# Antibody Fv variants against a protein adenylyltransferase

The target is a protein adenylyltransferase from Enterobacteriaceae, or possibly one domain of it.

Target sequence: MNLYLGDTPFCHFARIEEEGNALMQALEQEDYLNGLPREIFIERLSWFYGEINVLHPFRLGNGLTQRIFFEQLAIHAGYLLDWRDVDPAGWSAACQQSAMGDPAPLVAIFRKVVSEARESE

Starting Fv, numbered sequentially along each chain: VH: QVQLVESGGGVVRPGRSLRLSCAASGFTFSSYRMNWVRQAPGKGLEWVAYINNNSDRIYYRDSVKGRFTISRDDSKNTLYLQMNSLRTEDTAVYYCAREDLLKSSSGHYKYAMAVWGLGTTVTVSS VL: DIVMTQSPLSLSVTPGEPASISCRSSQSLYLLAGLTLLDWYLQKPGHSPQLLIYLVSNRDSGVPDRFSGSGSGTEYTLKISRVEAEDVGVYYCMQDLNKPATFGQGTKLEIK

Co-folded model of the target and the binder:
Amino acid sequence: MNLYLGDTPFCHFARIEEEGNALMQALEQEDYLNGLPREIFIERLSWFYGEINVLHPFRLGNGLTQRIFFEQLAIHAGYLLDWRDVDPAGWSAACQQSAMGDPAPLVAIFRKVVSEARESE
Amino acid sequence: QVQLVESGGGVVRPGRSLRLSCAASGFTFSSYRMNWVRQAPGKGLEWVAYINNNSDRIYYRDSVKGRFTISRDDSKNTLYLQMNSLRTEDTAVYYCAREDLLKSSSGHYKYAMAVWGLGTTVTVSS
Amino acid sequence: DIVMTQSPLSLSVTPGEPASISCRSSQSLYLLAGLTLLDWYLQKPGHSPQLLIYLVSNRDSGVPDRFSGSGSGTEYTLKISRVEAEDVGVYYCMQDLNKPATFGQGTKLEIK
């Protein structure tokens, strides 16, 4: 049985749903990463992205929904995410390293992905 | 030197208004999340209100919602608390507090109220 | 609201002896991934509060290592290994898991 919380569909299992909700609460506790200098923003974004990828609470539509969500989060925080030059094999390896306790490769990718947003002229 | 100095406290009758100010110096005020915390005479600490760095996330304790308004003017490095319809139970010392982002020994991050002002006293009595 | 209950409410200690302060929450303060949102504050007589410990067990900058925090779930403890005269004041635990953030009632530490 699939349950919906807000606009995002969730998997049936209560534990998976609880972990997804806890992760969203943690993000709210960090004010959706607002007010962070660029290097801290990269580190925190990488952590949240890595945690969501380990959890499978958003399996239905997860890839697209996840990217749209984090792109909107970044815009509100004053940053842009540019995925164009991300190597898929390098990405997968970095996510695996992060899950094993070494976030440095994933942080390095996000350092290239994240740029400053500019006000409209 | 980092400093927070509150002002605007005083003695007023119930139903009146006061505006508290918290003057910040020694740091980039616009980068920090801020709180008001109060302490009634002889009592413990009570959180009142929160505002993030760009004023788009604001929270109040239920007993002050609709009566108190937290705000900030980053050009003046000043946090405000507008207190309307004051009641006797609002009598307290009011502190402003700056949240700092702290890193744990295990690599977790947490905002916590690491810098506090001196407090300003509000007395609401007939 | 999450209710924070401290015990004892008052504590009188001989200098050089240990002290222990308990804090109980009405629900678990665990969020995820080892993140437990429990902080401790000290208010010395006539002073503003100061952050002492964050995330259960992490001392803020300048806090002496005789202070330690522990606990999980709904039960937390602040310990002072050897109480000094400067440790006099009121100790508060605080949860930051849910709004409103809430403090315990405070534990007054005095020197015997």

All structures and effects on binding described here are computed predictions, not measurements.

## 1. Light L97I

Light L97, in CDR-L3, hydrogen bonds through its backbone to target Q25 and Q29. The isoleucine variant performs about the same as the parent sequence in silico and is not kept. The same bonds remain, probably because they do not depend on how the side chain branches.

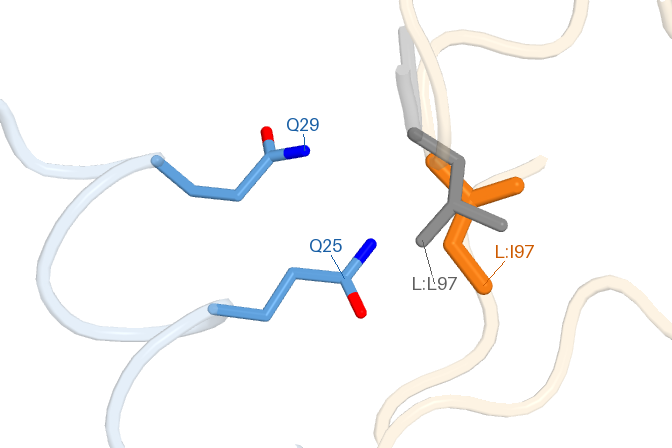
Light L97I beside target Q25 and Q29, with the old side chain gray, the new one orange and target residues blue. These views use one predicted model apiece and draw its polar contacts as dashes; the text goes by what most predictions agree on, which may be fewer bonds.

## 2. Light L32T

Light L32, in CDR-L1, rests against the helical target residues A22, L23 and W47. Threonine underperforms in silico, so leucine stays. The variant has no reliably modelled pose from which to read contacts. A shorter, polar side chain plausibly suits this hydrophobic patch less well.

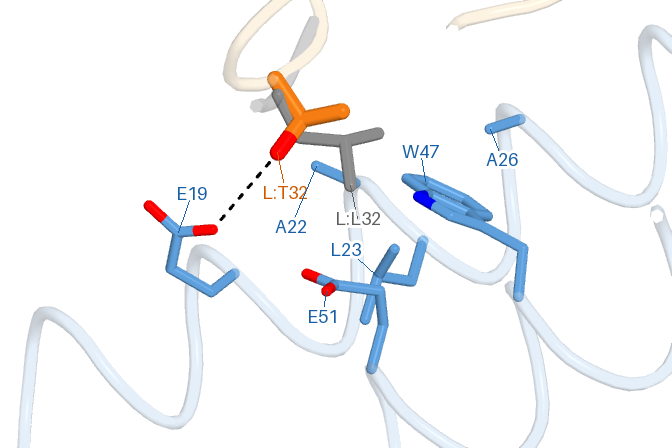
Light L32T with target E19, A22, L23, A26, W47 and E51.

## 3. Light L32G

Glycine now replaces the same leucine, which contacts target A22, L23 and W47. This variant underperforms by a wide margin in silico and is dropped. Its placement is also uncertain. Glycine offers even less packing surface than threonine and may loosen the loop, which could explain the larger drop.

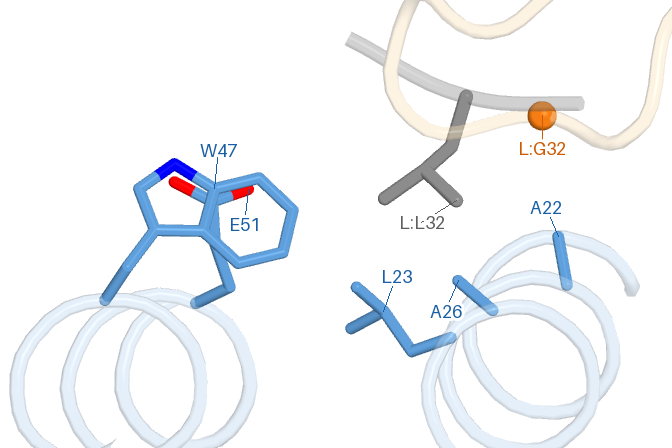
Light L32G with target A22, L23, A26, W47 and E51.

## 4. Light L97Y

This edit puts an aromatic ring at light L97, whose backbone bonds to target Q25 and Q29. In silico it is roughly level with the parent sequence, which stands. Tyrosine preserves those bonds and adds no contact, again suggesting that the main chain does the work.

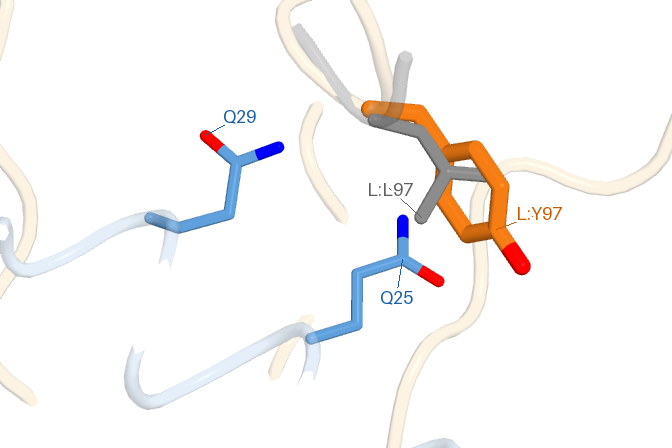
Light L97Y beside target Q25 and Q29.

## 5. Heavy S31G + heavy Y111F

Heavy S31, in CDR-H1, only grazes target G35, while heavy Y111, in CDR-H3, lies against target E30. Together the edits make little difference in silico, and neither is kept. Heavy G31 has no consistent contact, and heavy F111 still meets target E30. The ring seems sufficient for that packing, although neither edit is tested alone.

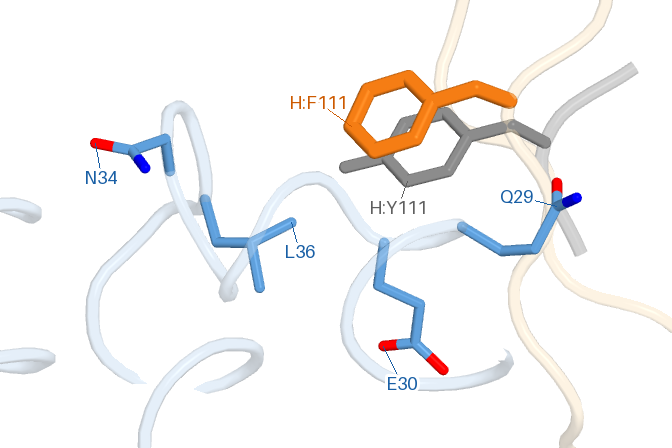
Heavy Y111F with target Q29, E30, N34 and L36.

## 6. Light L97W

Tryptophan replaces light L97, the backbone partner of target Q25 and Q29. The variant is on a par with the parent sequence in silico and is set aside. The backbone bonds persist and the indole leans on target Q25. Heavy R33 also gains packing against target E30 and a hydrogen bond to its backbone. Why these additions bring no predicted benefit is unclear.

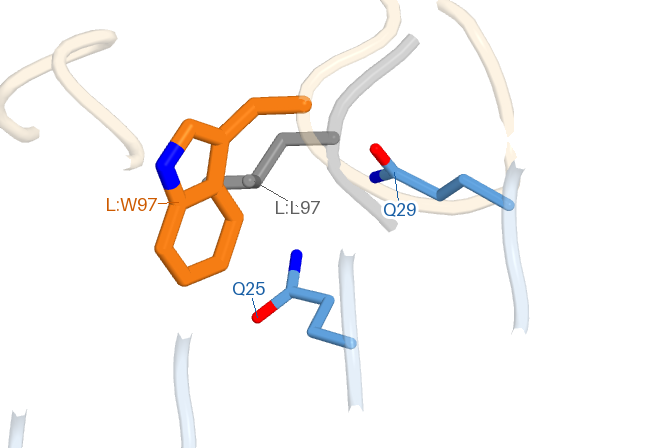
Light L97W beside target Q25 and Q29.

## 7. Heavy L101F

Heavy L101, in CDR-H3, makes only glancing contact with target L36 and I40. Phenylalanine far outperforms it in silico and enters the parent sequence.

The ring packs against target E30, L36, I40 and R44. It likely fills space that leucine leaves open, covering hydrophobic side chains and the aliphatic stems of the charged ones. A close approach between heavy D56 and target D31, both negative, also disappears and may contribute to the gain.

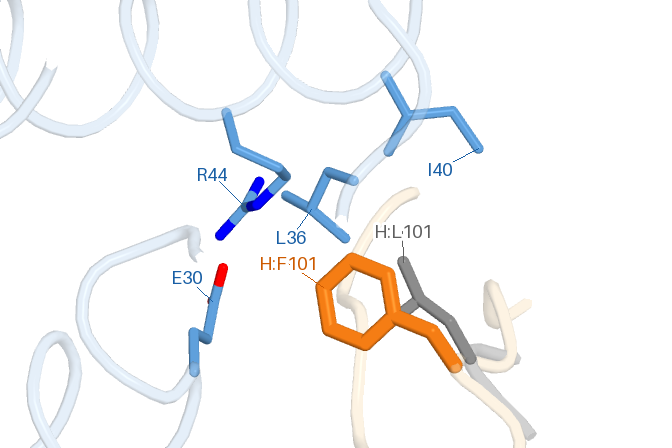
Heavy L101F among target E30, L36, I40 and R44.

## 8. Light A33P + light L37F

Both positions are in CDR-L1, where light A33 brushes target W47 and light L37 sits against target Q29. The pair outperforms the parent sequence in silico, and both edits are carried forward.

Light P33 makes no lasting target contact, while light F37 stays on target Q29. Elsewhere, heavy H108 now packs against target W47, and heavy D56 is again near target D31. Proline may stiffen the loop, and phenylalanine may offer glutamine a broader face, but their contributions cannot be separated.

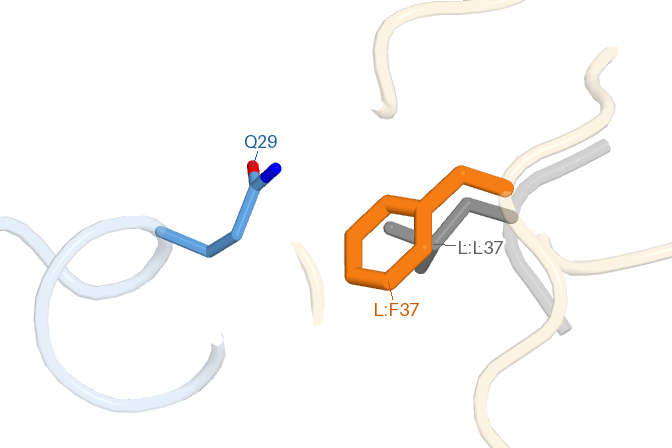
Light L37F beside target Q29.

## 9. Heavy R33K

Heavy R33, in CDR-H1, donates a hydrogen bond to the backbone of target Q29. In silico, lysine outperforms arginine, and the parent sequence takes the edit.

In place of the old bond, heavy K33 packs against target D31, forms a salt bridge with it and hydrogen bonds to the backbone of target N34. The like-charge approach of heavy D56 to target D31 is gone. Since the edit conserves charge, the gain probably reflects a better fit of the compact amine against this target loop.

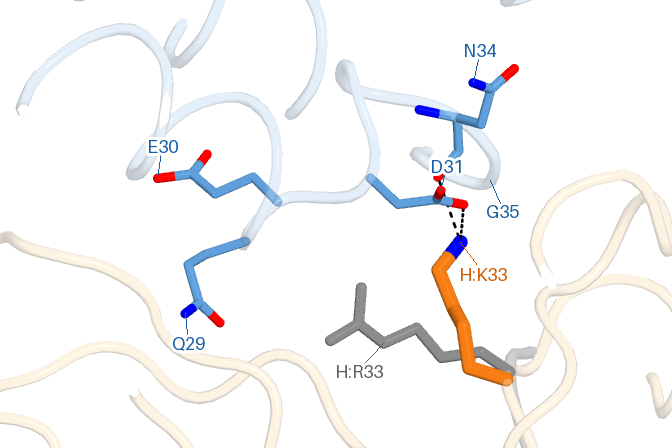
Heavy R33K with target Q29, E30, D31, N34 and G35.

## 10. Light L97I

Isoleucine is tried in the updated parent sequence, where light L97 still bonds through its backbone to target Q25 and Q29. Performance in silico is essentially unchanged, and leucine is retained. The bonds are intact, consistent with a position that tolerates varied large side chains.

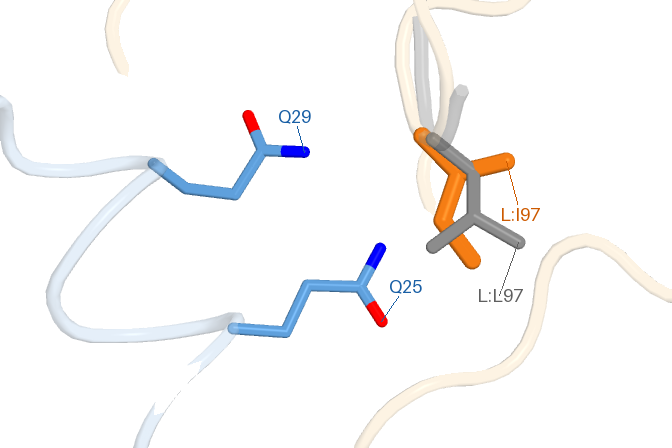
Light L97I with target Q25 and Q29.

## 11. Heavy E99A

Heavy E99 lies in CDR-H3 without a persistent target contact. Alanine roughly matches the parent sequence in silico and is not adopted. It does not engage the target either, so the charge here appears to matter little to the modelled interface.

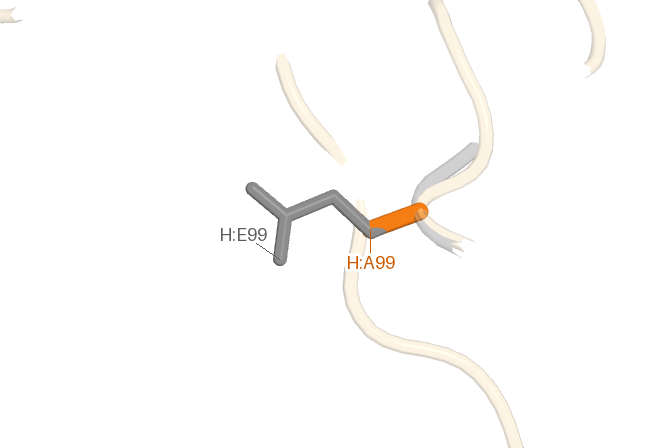
Heavy E99A, with no target residue near enough to be drawn.

## 12. Heavy N52K

Heavy N52, in CDR-H2, packs against target D31 and hydrogen bonds to it. With lysine, the design greatly underperforms in silico, and the edit is discarded.

Heavy K52 keeps the packing and forms a salt bridge with target D31, while heavy Y109 gains contact with target I40. However, heavy K33 and N54 lose their hydrogen bonds to target N34, and heavy R57 loses its bond to the backbone of target E28. The longer, charged side chain probably disturbs an already positive cluster, costing more than the salt bridge returns.

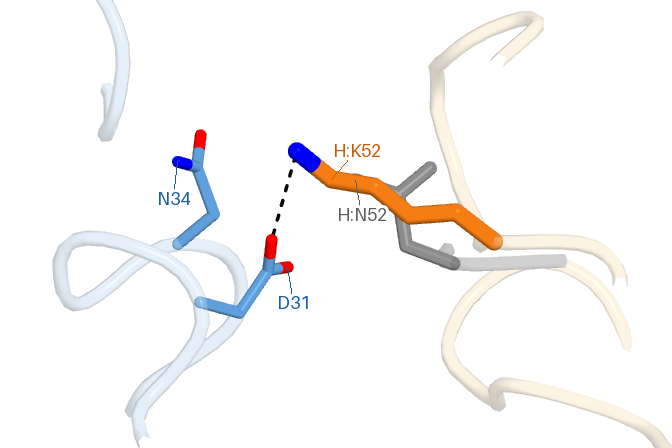
Heavy N52K beside target D31 and N34.

## 13. Light L32I

In the current parent sequence, light L32 contacts target A22 and L23. Isoleucine comes out about even in silico, so leucine remains. Light I32 keeps target A22 and trades target L23 for W47. Taken with threonine and glycine, tested in the starting sequence, this suggests that hydrophobic bulk matters more than exact shape.

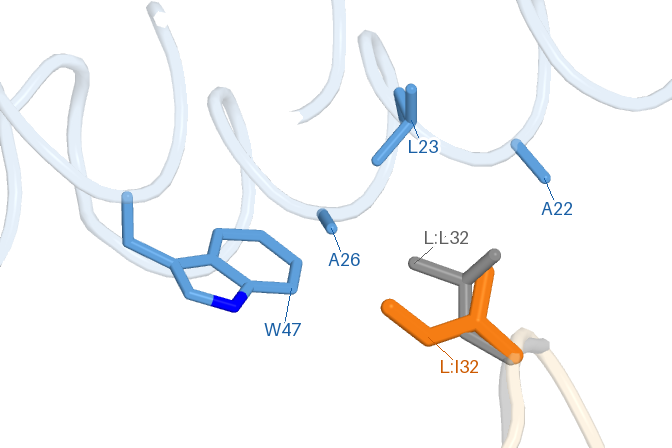
Light L32I with target A22, L23, A26 and W47.

## 14. Heavy N52I

Isoleucine replaces heavy N52, which both touches and hydrogen bonds to target D31. The variant underperforms the parent sequence in silico and is not kept.

Packing survives, but the hydrogen bond is lost, and heavy R57 loses its salt bridge to target E28 and its bond to that residue's backbone. A nonpolar group beside a carboxylate is likely unfavorable. As with lysine, neighboring contacts suffer, suggesting that asparagine supports the wider polar network.

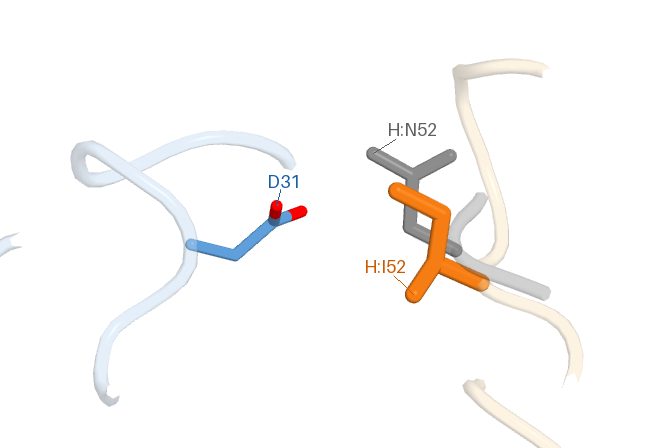
Heavy N52I beside target D31.

## 15. Heavy G107Q

Heavy G107, in CDR-H3, just skims target R44. Glutamine neither outperforms nor underperforms appreciably in silico, leaving the parent sequence as it is. Its contact with target R44 is still marginal, so the added side chain may point toward solvent.

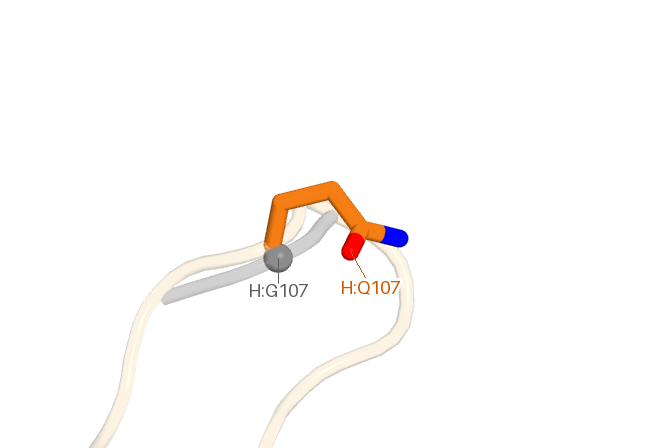
Heavy G107Q, with no target residue close enough to be drawn.

## Final design

The best design combines heavy R33K + heavy L101F + light A33P + light L37F. It far outperforms the starting Fv in silico, and its interface is predicted with confidence.

Final sequence: VH: QVQLVESGGGVVRPGRSLRLSCAASGFTFSSYKMNWVRQAPGKGLEWVAYINNNSDRIYYRDSVKGRFTISRDDSKNTLYLQMNSLRTEDTAVYYCAREDFLKSSSGHYKYAMAVWGLGTTVTVSS VL: DIVMTQSPLSLSVTPGEPASISCRSSQSLYLLPGLTFLDWYLQKPGHSPQLLIYLVSNRDSGVPDRFSGSGSGTEYTLKISRVEAEDVGVYYCMQDLNKPATFGQGTKLEIK

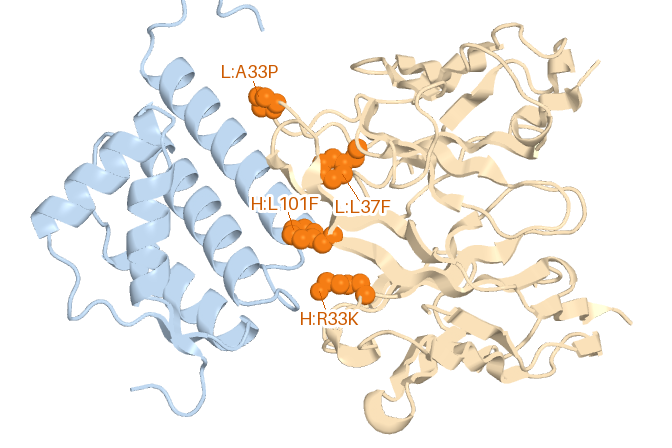
The whole final complex, with the target pale blue, the binder pale orange and side chains that differ from the start as orange spheres.

## What the predictions favor

The predictions favor substantial nonpolar side chains at two patches. Phenylalanine at heavy 101, against target E30, L36, I40 and R44, gives the largest predicted gain. Leucine or isoleucine suits light 32, near target A22, L23 and W47. Light P33 and F37 are favored as a pair, with their separate roles unresolved.

Around target D31 and N34, they favor well-placed polar groups: lysine over arginine at heavy 33, and a small, neutral amide at heavy 52, alongside heavy N54 and R57. Heavy K103 and Y109 engage target E43, and light L31 covers target A22, Q25 and A26, though these supporting positions are not varied.

Light 97 reaches target Q25 and Q29 through its backbone and accepts every side chain tried, without gain. The edits at heavy 99 and 107 likewise change little. The predictions argue against small or polar replacements at light 32, and against a long cation or a hydrophobe at heavy 52, where even a new salt bridge does not appear to offset the loss of surrounding hydrogen bonds.